The target is the bacterial thiamine biosynthesis protein ThiS.

Target sequence: MVRINGQDCEKTGISVSDYLEQENYNVKHIVVEYNLEIIPKERYAQTILKDGDEVEIVSFMGGGSK

Starting antibody Fv, numbered sequentially along each chain: VH: QVQLVQSGAEVKKPGASVKVSCKASGYNIAELFLNWVRQATGQGLEWMGWMLVGEGVAGYAQKFQGRVTMTRNTSISTAYMELSSLRSEDTAVYYCARFQPPLEGEDDDESYVWGQGTTVTVSS VL: QSVLTQPPSVSAAPGQKVTISCSGSSSNIGSSDVYWYQQLPGTAPKLLIYSNNKRASGIPDRFSGSKSGTSATLGITGLQTGDEADYYCGTHDRKQLGAVVFGGGTKLTVL

The two are predicted to dock like this:
Amino acid sequence: MVRINGQDCEKTGISVSDYLEQENYNVKHIVVEYNLEIIPKERYAQTILKDGDEVEIVSFMGGGSK
Amino acid sequence: QVQLVQSGAEVKKPGASVKVSCKASGYNIAELFLNWVRQATGQGLEWMGWMLVGEGVAGYAQKFQGRVTMTRNTSISTAYMELSSLRSEDTAVYYCARFQPPLEGEDDDESYVWGQGTTVTVSS
Amino acid sequence: QSVLTQPPSVSAAPGQKVTISCSGSSSNIGSSDVYWYQQLPGTAPKLLIYSNNKRASGIPDRFSGSKSGTSATLGITGLQTGDEADYYCGTHDRKQLGAVVFGGGTKLTVL
């Protein structure tokens, strides 16, 4: 099980990129935190979701920090 | 071979601003994730914030909210950190750093790269 | 004050072993991987350990890392005078997106 935005999912074995595409995210407008570490877009295709992983996907279109 | 090269030392008066540059080479800066960290003489490391350079999005440590701004110019492979309303306690070495775990098969030395540091001295 | 707690200093003779502790909380070390940095005088920090226990490229196997619960440990065996430096633990903290927290640093003296 992978935990994505607080929800357990059967998504092991696919990349972050695959997940974002399946869920129709606009990658230009998000930040991905993988196991509490922010990863840039270049890493999405190479980051393979594993059992026990925790992912947070946060939109920044409505506001940045502050 | 990723390198982060920072601008030179700065001397500022209290109340001024400083803008430190961090130029990346050996890497596409639009794909770069950067953190800024400072260190006062004889003190520990203090995290200031992060930037996704390509997206132009930053997150700031709470201590620096309202005083720090991170920007970039991807056409010249350069990111910036600006600290305003300087005080004597802002005297420190300021680092840009890439904090990114290596992928399988990747060289981990290039995944965790620090700039050489920029000394900022705030004196009256 | 640093978020992660390290002893301010440790010392040992050449050839000996030391450990440097790093204590945190469930929001940081308890939730995220730990990194260790060596900082020689007048230089930028250099990565020693990432992902709790993995040595960075070029780091000899006499450096080791471990993590248990909300604490982490850097081990250094076969101490050399060139190991005299400041050592920092670092990790991420759940309290803020992308937040990084550091220990206060440990000065290692090789006597």

All structures and effects on binding described here are computed predictions, not measurements.

## Trial 1: heavy Pro101Glu

With Pro101Glu in CDR-H3, predicted affinity increases. The proline rests against target Glu37, and its backbone hydrogen-bonds to target Arg43. Glutamate keeps that bond and adds a backbone bond to Glu37, which also gains a hydrogen bond from heavy Gln100. Proline lacks an amide hydrogen, so supplying one may outweigh the cost of bringing two negative charges together. This variant becomes the baseline.

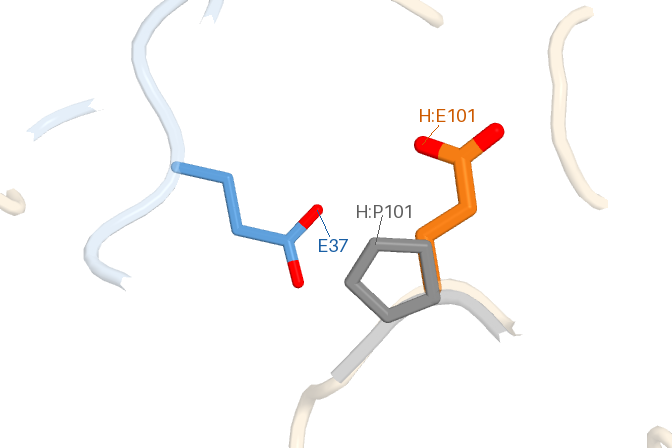
Heavy Pro101Glu beside target Glu37, with the old side chain gray, the new one orange and the target residue blue. Each close-up shows one of several predicted models, with close polar atoms joined by dashes; the text follows the consensus of the predictions, so the two can differ.

## Trial 2: heavy Pro102Gln

The neighboring substitution Pro102Gln is expected to reduce affinity sharply. Pro102 only grazes target Arg43, yet the variant cannot be placed reliably on the target. Contacts do not explain the loss; this proline may hold the loop in shape. It is retained.

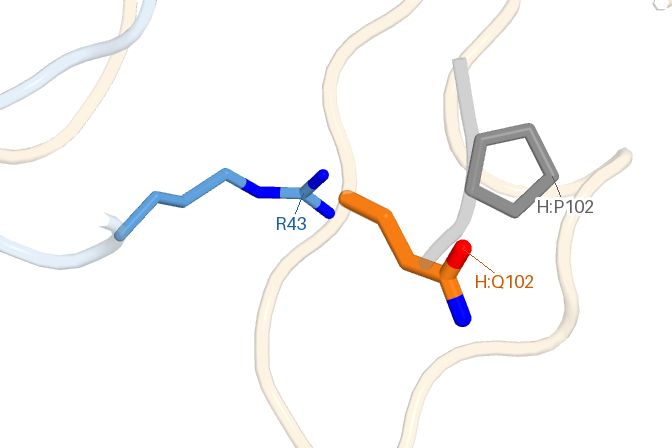
Heavy Pro102Gln laid onto the earlier design's pose, near target Arg43.

## Trial 3: heavy Arg98Glu + Glu101Arg

Computed binding goes up with Arg98Glu + Glu101Arg in CDR-H3. Heavy Arg98 lies near the like-charged target Arg43, whereas Glu98 makes no consistent contact. Heavy Arg101 turns the charge conflict with target Glu37 into a salt bridge, although the two hydrogen bonds gained in trial 1 disappear. Heavy Glu55 also bonds to the backbone of target Lys41. Better charge matching is a plausible cause, but neither substitution is tested alone. Both enter the baseline.

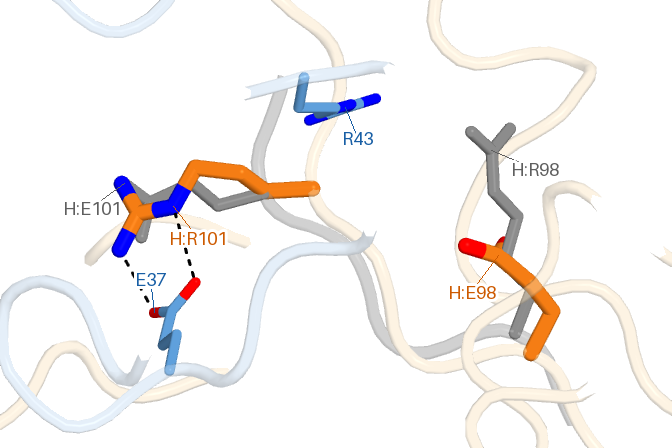
Heavy Arg98Glu + Glu101Arg with target Glu37 and Arg43.

## Trial 4: heavy Glu98Arg + light Ser31Ala

Heavy Glu98Arg + light Ser31Ala is predicted to stabilize the complex, and both are carried forward. Heavy Arg98 returns to the vicinity of target Arg43, and heavy Glu55 loses its new hydrogen bond. In CDR-L1, residue 31 merely brushes target Leu36 as either serine or alanine. These contacts do not account for the gain, which also cautions against crediting trial 3 to the removal of Arg98.

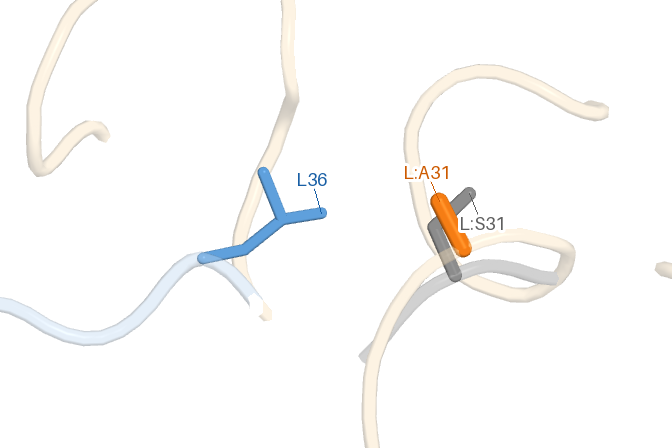
Light Ser31Ala near target Leu36.

## Trial 5: light Ser32Phe

Predicted affinity decreases steeply with Ser32Phe in CDR-L1. Serine sits against target Leu36, while the phenylalanine variant has no dependable binding orientation. The ring may be too large for this spot, and the baseline keeps serine.

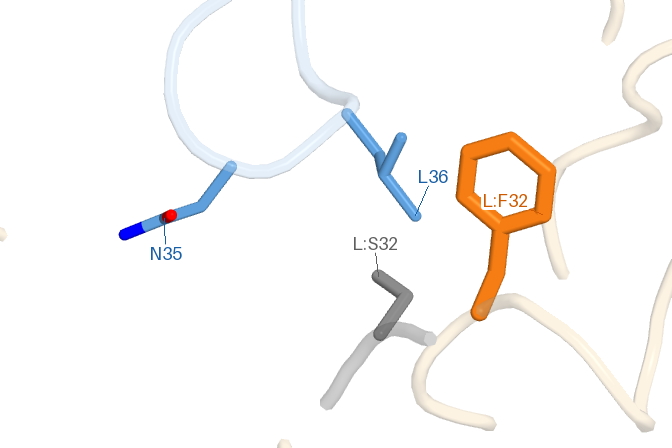
Light Ser32Phe with target Asn35 and Leu36.

## Trial 6: light His92Lys

His92Lys in CDR-L3 is far inferior by the score and is set aside. Histidine contacts target Leu36 and Glu37, but lysine retains only Leu36, despite a charge that could complement Glu37. The salt bridge from heavy Glu55 to target Lys41 also disappears, suggesting a wider shift in the interface.

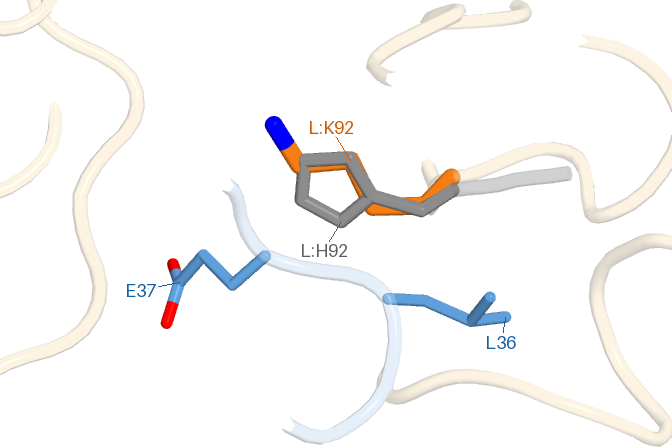
Light His92Lys with target Leu36 and Glu37.

## Trial 7: heavy Glu106Trp

Computed binding goes down with Glu106Trp in CDR-H3. Glutamate forms a salt bridge with target Arg43, whereas tryptophan only skims Arg43 and its neighbor Glu42. A bulky, uncharged ring is probably a poor match for this charged helical surface. Glutamate stays.

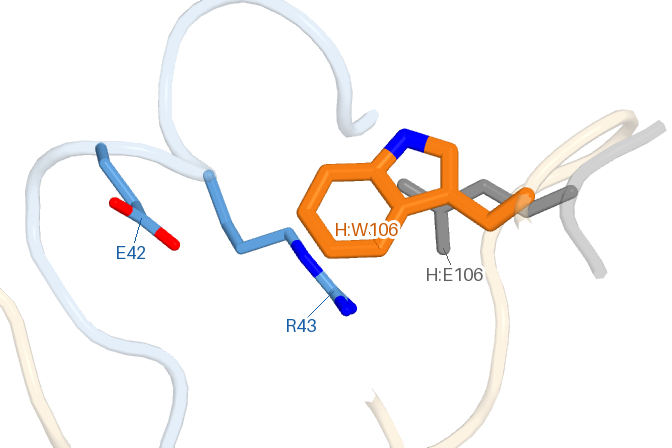
Heavy Glu106Trp near target Glu42 and Arg43.

## Trial 8: light Ala31Met + Gly98Ile

Ala31Met + Gly98Ile is predicted to destabilize the complex severely, so neither is kept. Light Ala31 has little contact with target Leu36, while the backbone of Gly98 in CDR-L3 hydrogen-bonds to target Glu33. The variant yields no trustworthy arrangement of the complex. A branched side chain might crowd that close backbone approach, but the methionine could also be responsible.

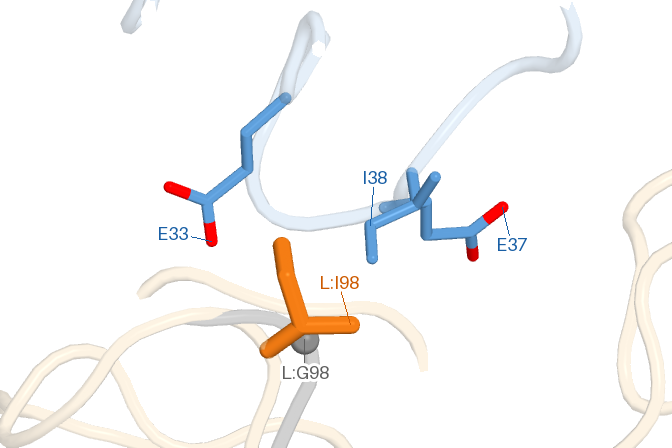
Light Gly98Ile with target Glu33, Glu37 and Ile38.

## Trial 9: heavy Trp50Val

Trp50Val in CDR-H2 is expected to reduce affinity greatly. Tryptophan covers the hydrophobic target residues Val31 and Ile38, and with valine the antibody's placement becomes uncertain. Valine is also nonpolar but probably too small to span this patch. The baseline is unchanged.

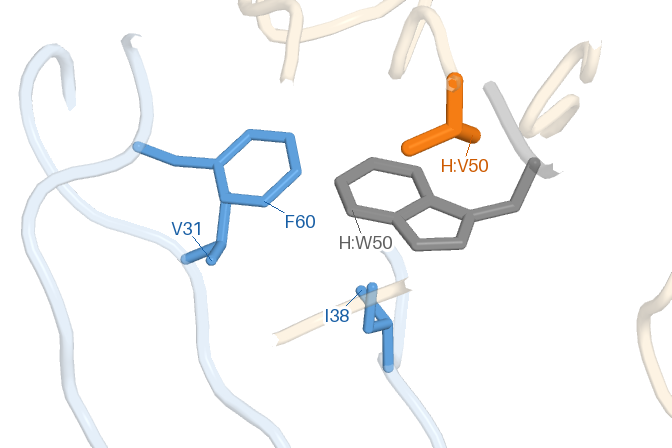
Heavy Trp50Val with target Val31, Ile38 and Phe60.

## Trial 10: light Ser32Val

With Ser32Val, computed binding goes down sharply, and serine again stays. Both residues lie against target Leu36, and no favorable contact is lost, so the contacts leave the result unexplained. Together with trial 5, it suggests that this position tolerates added nonpolar bulk poorly.

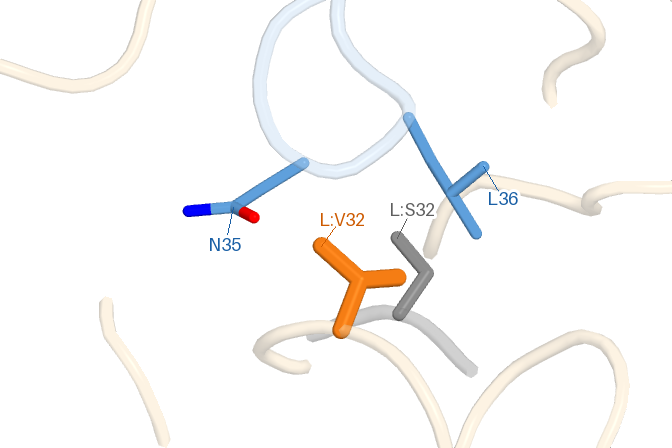
Light Ser32Val with target Asn35 and Leu36.

## Trial 11: heavy Phe33Val

Phe33Val in CDR-H1 is expected to enhance affinity. Phenylalanine contacts target Ile38, while the smaller valine reaches both Ile38 and Pro40. Light Leu97 now meets Ile38 as well, and heavy Gln100 and the backbone of heavy Arg101 hydrogen-bond to target Glu37. Removing the ring appears to let the surrounding loops settle closer. Valine joins the baseline.

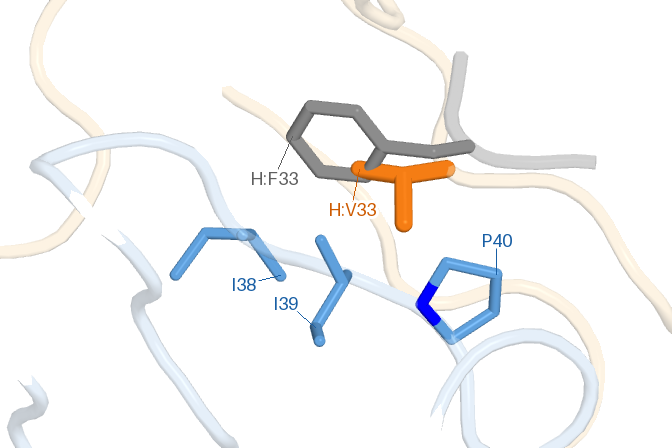
Heavy Phe33Val with target Ile38, Ile39 and Pro40.

## Trial 12: heavy Val57Ala

Predicted affinity is essentially unchanged by Val57Ala in CDR-H2. Alanine preserves the contact with target Phe60, and heavy Glu55 picks up one with target Lys28. Valine's extra methyl groups seem dispensable, but with no clear gain the baseline keeps them.

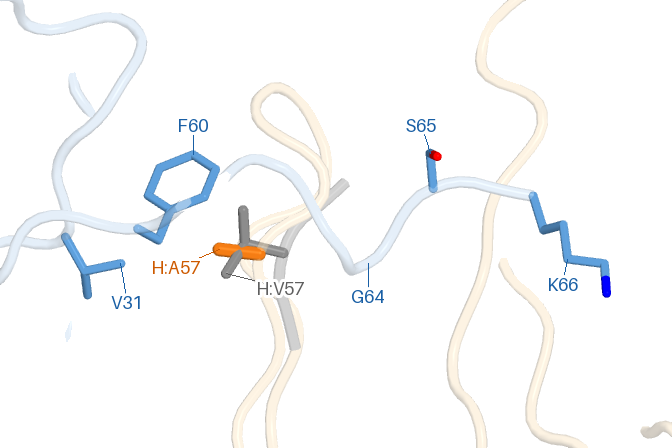
Heavy Val57Ala with target Phe60 and nearby residues, including Val31 and Lys66.

## Trial 13: heavy Arg101Asn + light Ser32Asn

Heavy Arg101Asn + light Ser32Asn is inferior by the score and is not adopted. Heavy Asn101 keeps the backbone bonds to target Glu37 and Arg43. Light Asn32 still touches target Leu36 and adds a hydrogen bond to the backbone of target Asn35, but heavy Gln100 loses its bond to Glu37. That loss, the missing positive charge or the larger residue at light 32 could each contribute; the pair does not separate them.

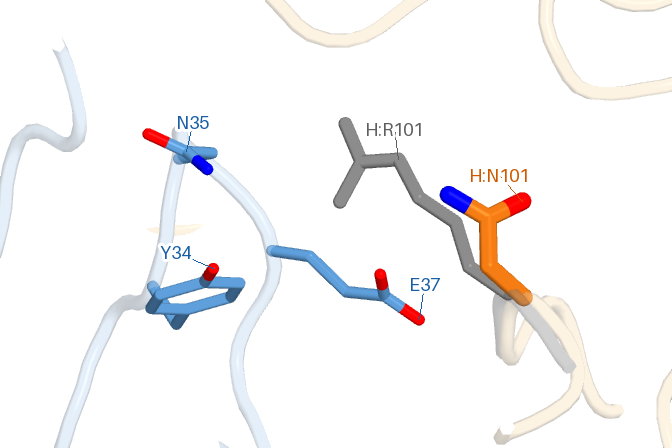
Heavy Arg101Asn with target Tyr34, Asn35 and Glu37.

## Trial 14: heavy Glu106Asp

Computed binding holds about level with Glu106Asp, and glutamate is retained. The shorter aspartate loses the salt bridge to target Arg43 and makes no persistent contact. The bridge therefore seems inessential, and the penalty in trial 7 more likely reflects tryptophan's bulk or the loss of negative charge.

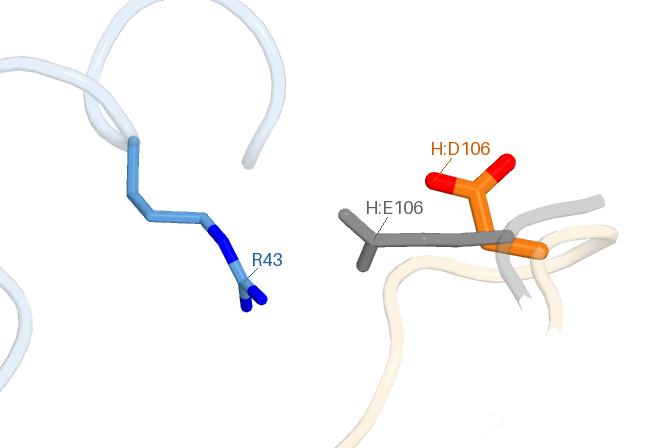
Heavy Glu106Asp near target Arg43.

## Trial 15: light His92Arg

His92Arg is about equal to the baseline by the score, so histidine stays. Arginine maintains contact with target Leu36 and Glu37, although light Ser32 loses touch with Leu36. Positive charge alone is thus unlikely to explain the lysine result, obtained on an earlier baseline. The flat groups of histidine and arginine may fit better across both target residues.

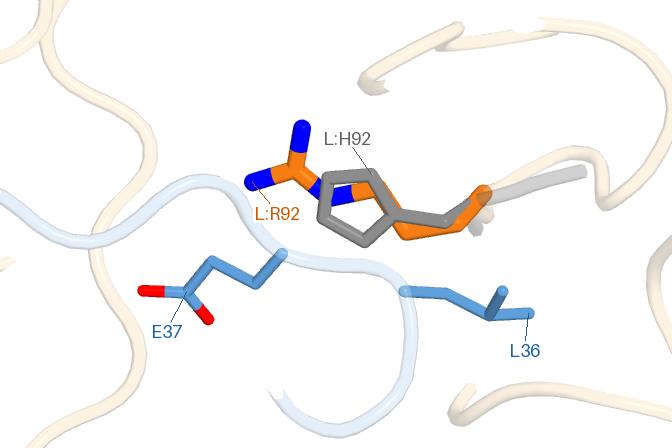
Light His92Arg with target Leu36 and Glu37.

## The resulting design and what ThiS favors

The best design is the baseline from trial 11, with predicted affinity far above that of the start. It carries heavy Phe33Val + heavy Pro101Arg + light Ser31Ala.

Final sequence: VH: QVQLVQSGAEVKKPGASVKVSCKASGYNIAELVLNWVRQATGQGLEWMGWMLVGEGVAGYAQKFQGRVTMTRNTSISTAYMELSSLRSEDTAVYYCARFQRPLEGEDDDESYVWGQGTTVTVSS VL: QSVLTQPPSVSAAPGQKVTISCSGSSSNIGASDVYWYQQLPGTAPKLLIYSNNKRASGIPDRFSGSKSGTSATLGITGLQTGDEADYYCGTHDRKQLGAVVFGGGTKLTVL

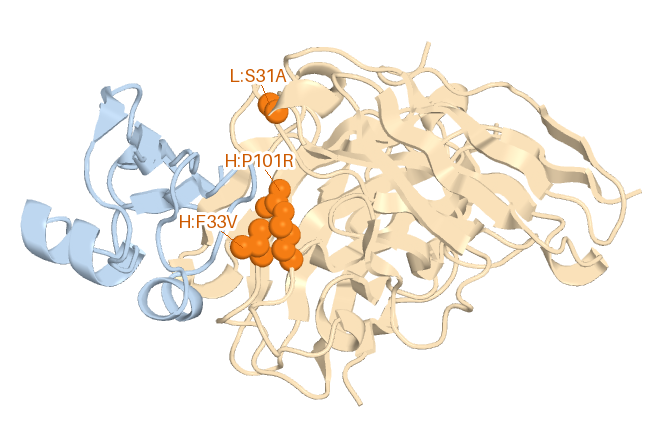
The whole final complex, with the target pale blue, the binder pale orange and side chains that differ from the start as orange spheres.

The predictions favor nonpolar side chains of the proper size over target Val31, Ile38 and Pro40: a broad aromatic at heavy 50 and a compact valine at heavy 33, supported by heavy Leu52 and light Leu97. At target Glu37 and Arg43, they favor hydrogen bonds from heavy Gln100 and the backbone of heavy 101, with proline kept at 102 but avoided at 101. Arginine occupies 101 in the best design, although its own contribution is not isolated.

Around target Leu36, the preferred residues are a small, polar serine at light 32 and histidine or arginine at light 92. Heavy 57 accepts valine or alanine, and heavy 106 either acidic residue. Salt bridges from heavy Glu55 to target Lys41 and from light Arg94 to target Glu54 are modelled but not directly tested.

The predictions argue against shrinking heavy Trp50, adding nonpolar bulk at light 32 or heavy 106, and placing lysine at light 92. More tentatively, they favor leaving light Gly98 intact where its backbone meets target Glu33.